The target was dihydrofolate reductase, the enzyme that reduces dihydrofolate to tetrahydrofolate. The site combined a hydrophobic patch on its helices with neighbouring loops bearing charged side chains.

Target sequence: MIAAMANNRIIGKDNQMPWHLPADFAWFKRCTMGKPIVMGRKTYESIGRPLPGRLNIVISRDASLFIEGVTTVTSIEQAKQVAGDFDELMIIGGGTIYEFCLPQADSLYLTFIDADIEGDTQFPDWGDHWQIVEQEEYLKDDKNAYNMRFVCLEKV

Starting minibinder, 67 residues: SPNYTLPELLKLGYEYDFLATNMDPSEFSEEFKKEMIRDLKQLMKKLGDPSDPRYINAKEVVEKLEQ

Structure prediction before any mutation:
Amino acid sequence: MIAAMANNRIIGKDNQMPWHLPADFAWFKRCTMGKPIVMGRKTYESIGRPLPGRLNIVISRDASLFIEGVTTVTSIEQAKQVAGDFDELMIIGGGTIYEFCLPQADSLYLTFIDADIEGDTQFPDWGDHWQIVEQEEYLKDDKNAYNMRFVCLEKV
Amino acid sequence: SPNYTLPELLKLGYEYDFLATNMDPSEFSEEFKKEMIRDLKQLMKKLGDPSDPRYINAKEVVEKLEQ
């Protein structure tokens, strides 16, 4: 799973994006390129286009949903079937998909943004069965308003 | 629409910056590039401060699209 969060695991709302952080977008691209990506319909509508170099999979309860250049499925199990023999399937959100997929996740790619942001949606608490296998700090600059920490976690 | 609110322009700016990072500008139609540039220039005008990181990001996306 890949996600960016503010303090207290706040992931914000679709129409209130409190940060433009180009360094986080570059991290997202590095982590997802060449992998199947799985998202809810609302997350796809926010992106608005299929992302190149990645198999785009949208989960929706509407079995009749058709999107040009996107594979539509009704479950995470169906998403795994259509992805085939990939080493890693990336869950990119949103919040409901994170909650459902966290118990099955093997790896977490997290961005911790050093910001206190109001929001009513949180990334789920992953608990204490995870170990950090990679991390990188990014100091704020003229284009990135907040300090960030990029972390890869693996299940122990 | 030519009269977006600041919150709407901030949402568009986020989406356009994400797209410009994840896609090559050659993958956008000329009409879509013009739309993105127009909206980002409105965002810059509403922000008003050239030292604002959101202003700087919008300006850089416009420059990338105008190549």
């Amino acid at each position: 799973m890949i996600a960016a969060m503010a303090n207290n695991r706040i992931i914000g709302k679709d129409n209130q994006m409190p940060w433009h952080l180009p360094a986080d977008f570059a991290w997202f691209k590095r982590c997802t390129m060449g992998k199947p990506i799985v998202m809810g319909r609302k997350t796809y509508e926010s992106i608005g286009r299929p992302l190149p170099g990645r198999l785009n999979i949208v989960i929706s309860r509407d079995a009749s949903l058709f999107i040009e250049g996107v594979t539509t499925v009704t479950s995470i199990e169906q998403a795994k079937q259509v992805a085939g023999d990939f080493d890693e399937l990336m869950i990119i959100g949103g919040g409901t998909i994170y909650e459902f997929c966290l118990p099955q996740a093997d790896s977490l790619y997290l961005t911790f943004i050093d910001a206190d942001i109001e929001g009513d949606t949180q990334f789920p608490d992953w608990g204490d069965h995870w170990q950090i296998v990679e991390q990188e700090e990014y100091l704020k600059d003229d284009k990135n308003a907040y300090n960030m920490r990029f972390v890869c976690l693996e299940k122990v | 629409s030519p009269n977006y609110t600041l919150p709407e322009l901030l949402k568009l700016g986020y989406e356009y910056d994400f797209l410009a990072t994840n896609m090559d500008p050659s993958e956008f139609s000329e009409e879509f590039k013009k739309e993105m540039i127009r909206d980002l220039k409105q965002l810059m005008k509403k922000l008003g401060d050239p030292s604002d990181p959101r202003y700087i990001n919008a300006k850089e996306v416009v420059e990338k699209l105008e190549q």

The binder's first helix lay against target Phe25, Phe28, Ile47 and Leu51 and the loop around His20. The following loop and second helix met target Arg49 and Pro52, while the third helix reached the target's Lys143 loop. All structures and effects on binding came from a computational model, with nothing measured experimentally.

## Candidate 1: R54K

R54K, in the binder's third helix, weakened predicted binding. The arginine had only grazed target His20, yet with lysine the binder could not be placed reliably. So marginal a contact did not explain the result.

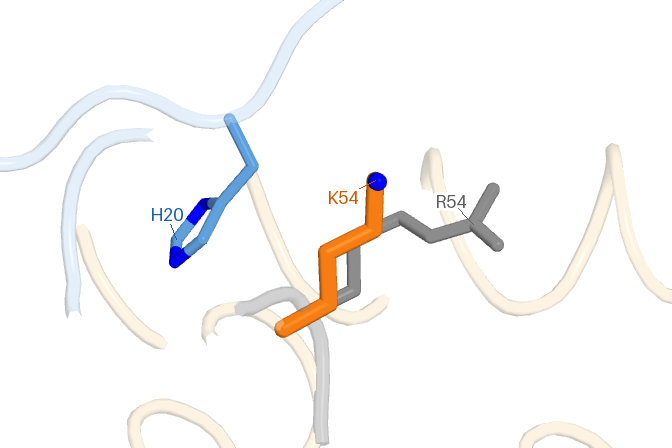
R54K beside target His20, with the old side chain gray, the new one orange and the target's residues blue. Dashes in these pictures mark polar contacts in a single prediction; a bond that most other predictions lack is treated as absent in the text.

## Candidate 2: E15R

Computed binding went up with E15R in the first helix, and this candidate became the incumbent. Glutamate had scarcely reached target Ser46, whereas arginine hydrogen-bonded to the backbone of target Ile47. A long hydrogen-bond donor probably suited the carbonyls there better than an acid did.

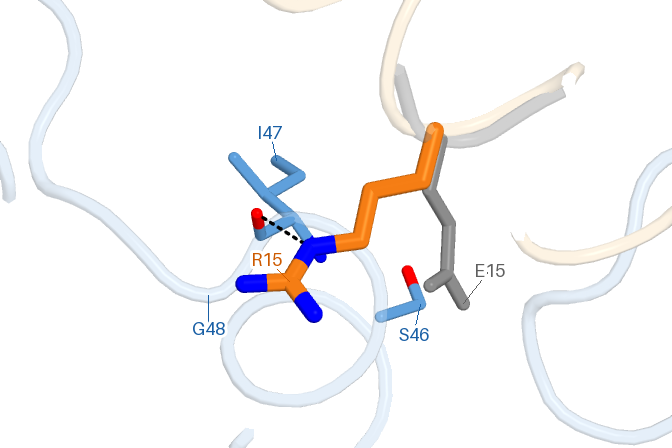
E15R with target Ser46, Ile47 and Gly48.

## Candidate 3: I56W

The third-helix mutation I56W made a far poorer predicted binder. Isoleucine had rested against target Asp142 and Lys143, and tryptophan left no dependable model of the complex. The indole may have been too bulky to fit against that loop.

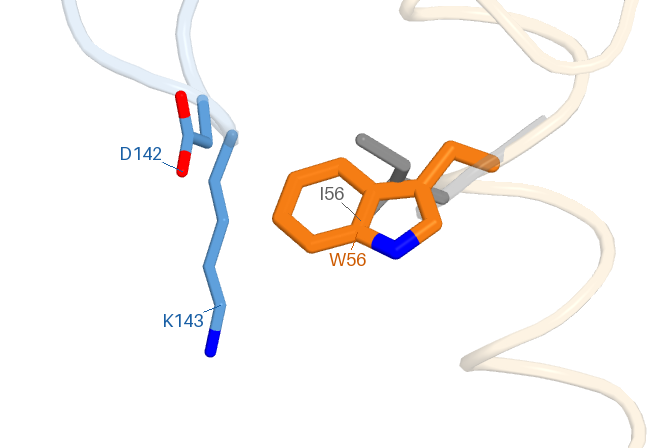
I56W with target Asp142 and Lys143.

## Candidate 4: N22T

With N22T, at the end of the first helix, predicted binding was much weaker. Asn22 had hydrogen-bonded to target Arg54 through both backbone and side chain, and the mutant had no convincing placement. Threonine, shorter and branched near the backbone, perhaps could not preserve that arrangement.

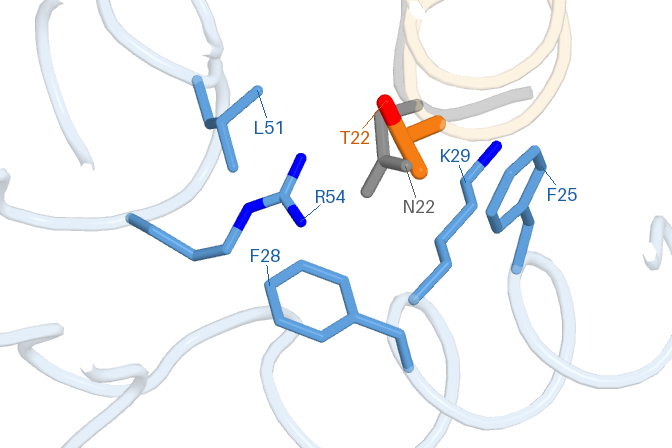
N22T among target Phe25, Phe28, Lys29, Leu51 and Arg54.

## Candidate 5: M23W

M23W, in the loop after the first helix, was far inferior by the score. Methionine had lain against target Arg49 and Pro52, but with tryptophan the docking became uncertain. A large, rigid ring was plausibly harder to accommodate than a flexible chain.

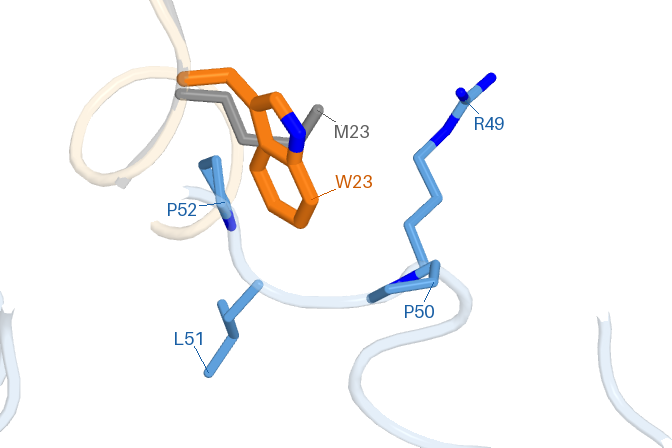
M23W beside target Arg49, Pro50, Leu51 and Pro52.

## Candidate 6: E27Y

The loop mutation E27Y left computed binding essentially unchanged and was not kept. Tyrosine touched target Pro52 as glutamate had, and binder Phe28 gained contact with target Arg49. Neither the ring nor that extra contact brought an evident net benefit.

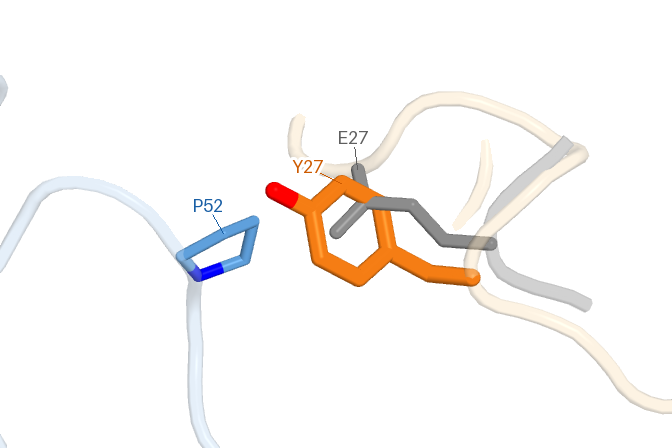
E27Y next to target Pro52.

## Candidate 7: F18M and E27M

Computed binding went down when F18M in the first helix was paired with E27M in the loop. Phe18 had spanned target Phe25, Phe28, Ile47 and Leu51, whereas Met18 reached only Phe25. Met27 still met target Pro52. Binder Asn22 gained contact with target Leu51 but lost its backbone hydrogen bond to target Arg54. Lost aromatic packing seemed the likeliest cause, although neither mutation was tested alone.

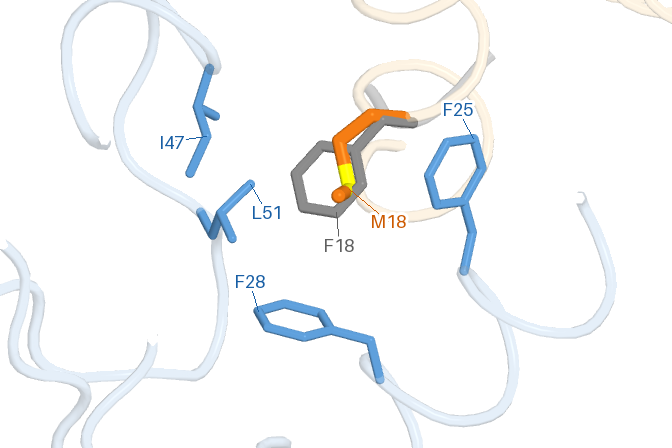
F18M among target Phe25, Phe28, Ile47 and Leu51.

## Candidate 8: N57L

Predicted binding fell sharply with N57L in the third helix. Asparagine had contacted target Pro22 and Lys143 and hydrogen-bonded to the latter's backbone. A leucine side chain cannot make that bond, which may explain why no reliable complex emerged.

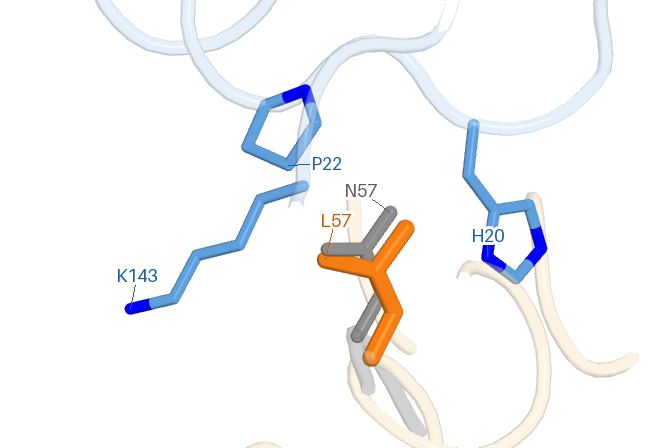
N57L with target His20, Pro22 and Lys143.

## Candidate 9: N22Q

N22Q gave stronger predicted binding and joined E15R in the incumbent. Glutamine kept the side-chain hydrogen bond to target Arg54, though not the backbone one. It also bonded to the backbone of target Phe25 and lay against Phe28, Lys29 and Leu51. The extra methylene apparently let the amide reach further while adding packing. Meanwhile, binder Arg15 moved its hydrogen bond from the backbone of target Ile47 to that of Ser46.

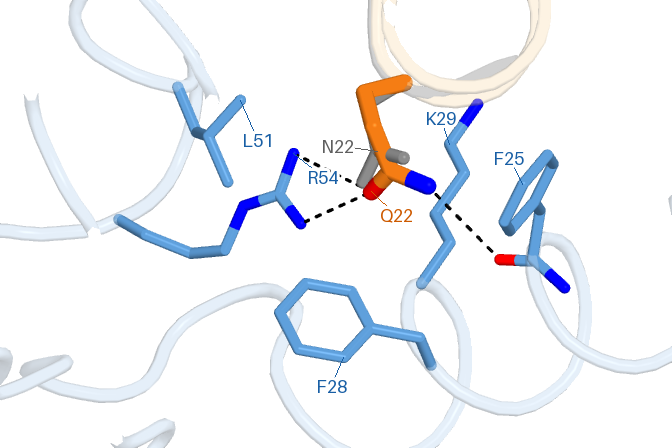
N22Q among target Phe25, Phe28, Lys29, Leu51 and Arg54.

## Candidate 10: Q22Y

At the same position, Q22Y produced a much poorer predicted binder. Glutamine's hydrogen bonds to target Phe25 and Arg54 gave way to a complex too uncertain to interpret. Together with the threonine result, this suggested that reach and shape mattered here, and that a polar group alone was not enough.

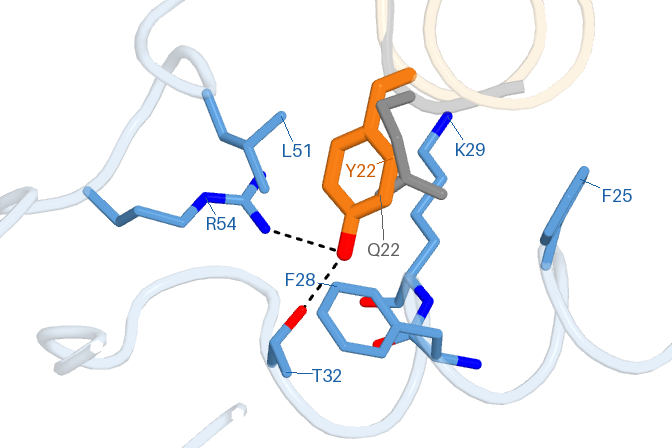
Q22Y with target Phe25, Phe28, Lys29, Thr32, Leu51 and Arg54.

## Candidate 11: E27L

By the score, E27L was about level with the incumbent, which stayed in place. Leucine took over glutamate's contact with target Pro52. As with tyrosine, this loop position seemed largely indifferent to losing its charge.

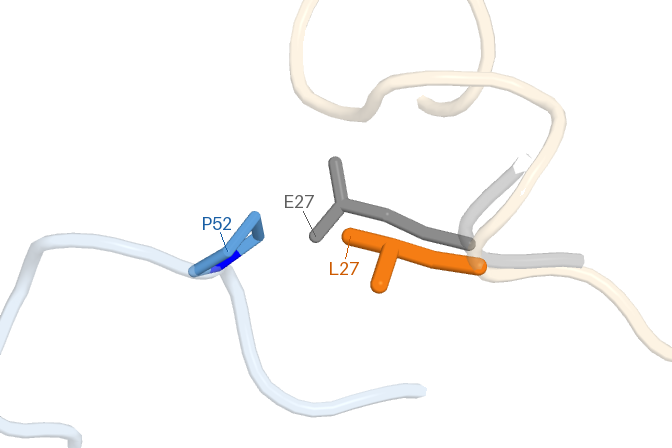
E27L next to target Pro52.

## Candidate 12: D17T and T21I

The first-helix pair D17T and T21I was superior by the score, and both were carried forward. Thr17 met target Phe25 as aspartate had. Ile21 retained threonine's contact with target Phe25 and its backbone hydrogen bond to Lys29, and extended the packing to Pro22 and Ala26. Fuller hydrophobic coverage and the removal of a charge beside an aromatic ring could both have contributed.

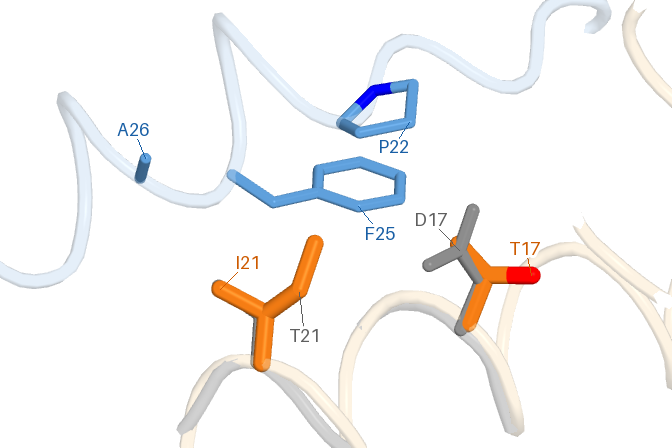
D17T and T21I with target Pro22, Phe25 and Ala26.

## Candidate 13: I21T and E27L

Combining the reversion I21T with E27L lowered computed binding. Thr21 no longer reached target Pro22 or Ala26, and Leu27 only brushed target Pro52. Binder Arg15 and Gln22 lost packing against target Ile47 and Lys29, respectively, while binder Asn57 gained contact with target His20 and a hydrogen bond to its backbone. Because E27L alone had been neutral on the previous incumbent, the decline pointed to the loss of isoleucine.

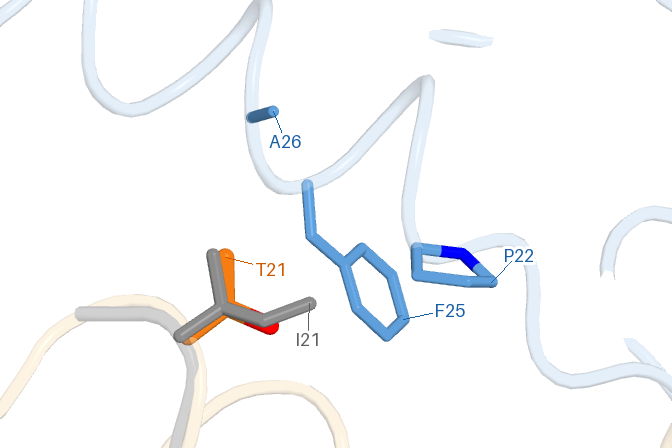
I21T with target Pro22, Phe25 and Ala26.

## Candidate 14: G13N

G13N, in the first helix, was inferior to the incumbent by the score. Glycine had hardly touched target His20, and asparagine formed a hydrogen bond to it. However, binder Leu10 lost its backbone bond to that histidine, and binder Arg15 and Pro53 lost packing against target Ile47 and Ala145. Although binder Asn57 gained contact with His20, the added side chain may have displaced more useful interactions than it supplied.

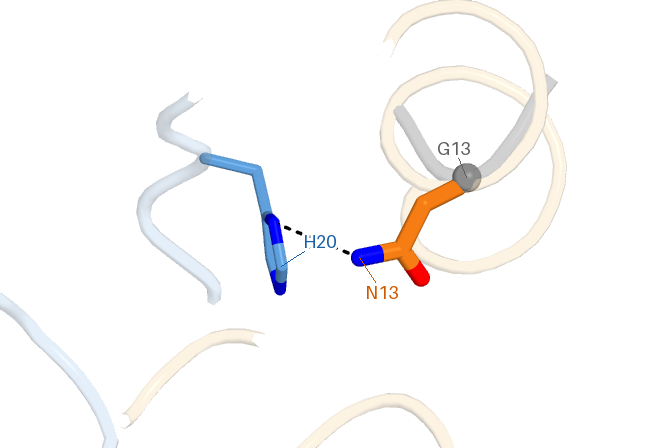
G13N beside target His20.

## Candidate 15: M23V

Predicted binding held roughly steady with M23V, so the incumbent kept methionine. Valine preserved the contact with target Pro52, while binder Glu27 lost its own. This loop position thus tolerated a smaller hydrophobic residue, consistent with bulk having been tryptophan's problem.

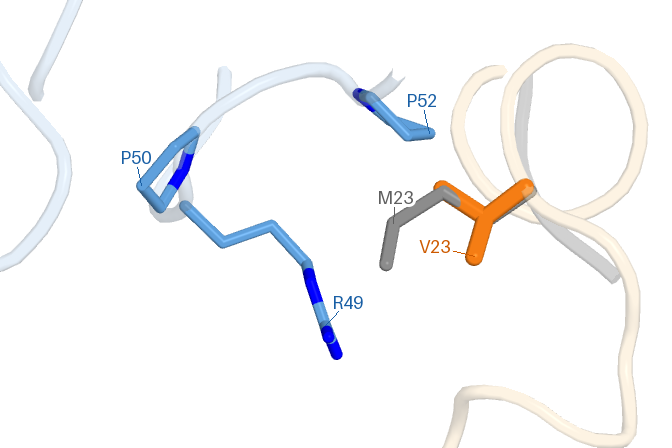
M23V with target Arg49, Pro50 and Pro52.

## Candidate 16: T17Y

The first-helix mutation T17Y yielded a poorer predicted binder. Threonine had contacted target Phe25, and tyrosine added His20 and Pro22, but binder Asn57 stopped packing against target Lys143. The ring may have crowded the neighbouring third-helix interface, offsetting its broader reach.

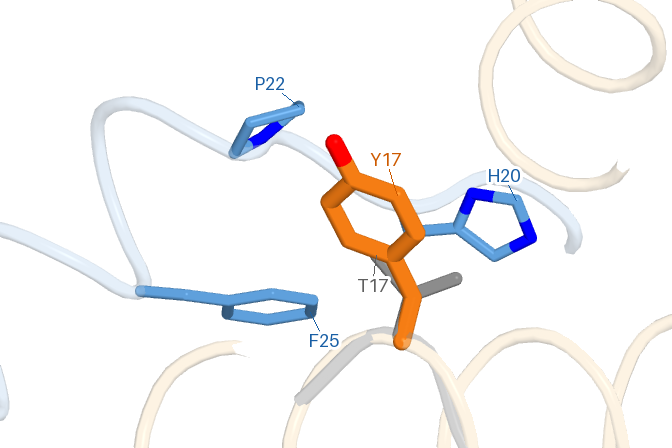
T17Y among target His20, Pro22 and Phe25.

## Candidate 17: Y14H

Y14H, also in the first helix, made little difference to computed binding and was not adopted. Histidine kept the backbone hydrogen bond to target His20 and the packing against His20 and Phe25, but gave up target Met17 and Trp19. Binder Glu60 also lost packing against target Lys143. Those contacts appeared dispensable in this setting.

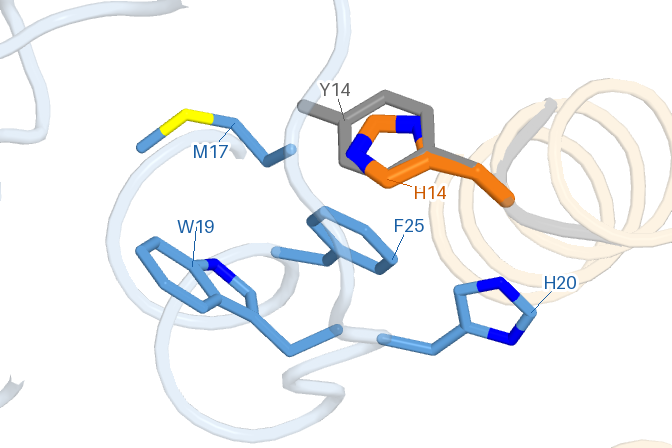
Y14H with target Met17, Trp19, His20 and Phe25.

## Candidate 18: Q22E and R54I

Together, Q22E and R54I were comparable to the incumbent by the score, and neither was retained. Glu22 kept the packing against target Phe28, Lys29 and Leu51 and replaced the hydrogen bond to target Arg54 with a salt bridge. Lacking an amide donor, it lost the bond to the backbone of target Phe25. Binder Ile54 rested on target His20, as arginine did in the incumbent. Gains and losses may have cancelled, but the two mutations were not separated.

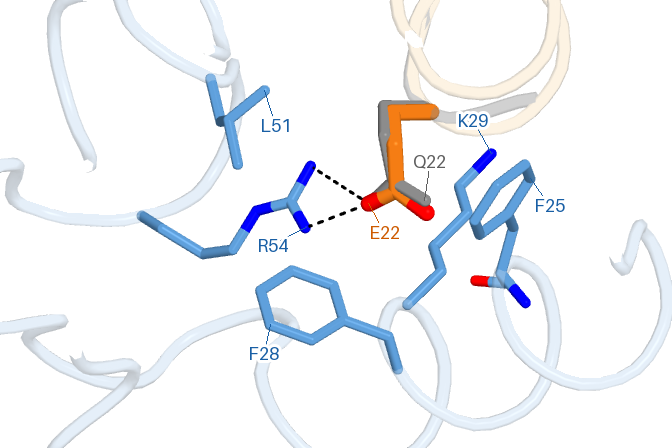
Q22E among target Phe25, Phe28, Lys29, Leu51 and Arg54.

## Candidate 19: G13S and R15I

Predicted binding was weaker with the first-helix mutations G13S and R15I. Serine formed a hydrogen bond to target His20 that glycine had lacked. Ile15 only skimmed target Ser46 and Ile47, where arginine had packed against Ile47. Binder Met23 gained contact with target Arg49, and binder Pro53 lost target Ala145, as it had with G13N. Either mutation could have been responsible.

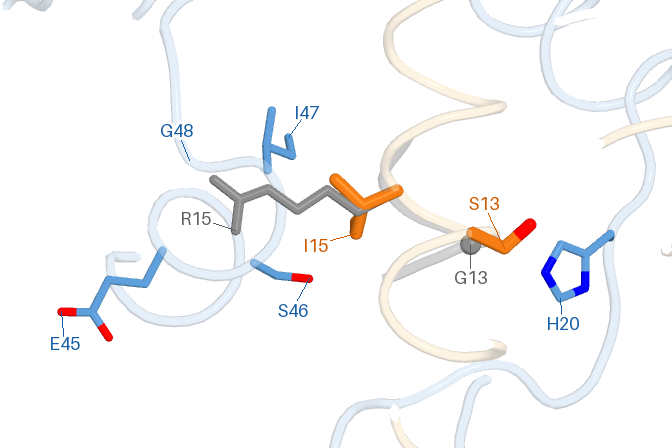
G13S and R15I with target His20, Glu45, Ser46, Ile47 and Gly48.

## The resulting design

The best design was candidate 12, which carried E15R, D17T, T21I and N22Q. It was a far better predicted binder than the starting design, and its interface was modelled with confidence.

Final sequence: SPNYTLPELLKLGYRYTFLAIQMDPSEFSEEFKKEMIRDLKQLMKKLGDPSDPRYINAKEVVEKLEQ

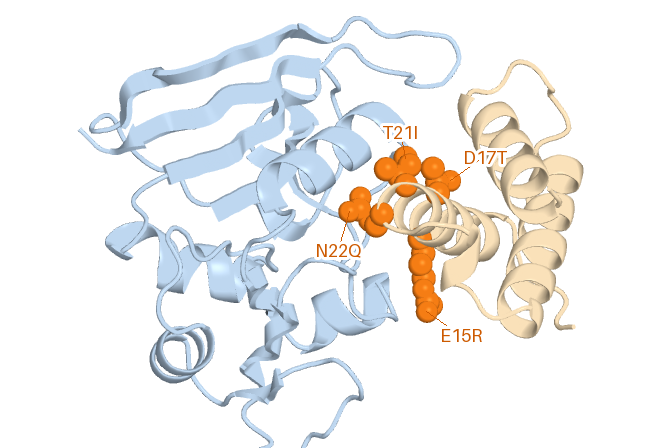
The whole final complex, with the target pale blue, the binder pale orange and the side chains that differ from the start as orange spheres.

The predictions favored a first helix that covered the hydrophobic patch around target Phe25, with aromatic Phe18, aliphatic Ile21 and a compact Thr17 alongside. Binder position 22 was best served by a long, flexible polar side chain that could pack against target Phe28 and Leu51 while reaching target Arg54. Glutamine did this, and glutamate was comparable in a double mutant. At binder position 15, arginine was preferred to glutamate beside target Ser46 and Ile47. In the third helix, the predictions supported keeping aliphatic Ile56 and the Asn57 amide against the target's Lys143 loop.

Binder position 27 was permissive, while position 14 accepted histidine and position 23 valine. The predictions disfavored large aromatics at binder positions 17, 22, 23 and 56, threonine at 22, leucine at 57 and, for unclear reasons, lysine at 54. They also favored leaving Gly13 alone, since both candidates that replaced it gained a hydrogen bond to target His20 and still had weaker computed binding.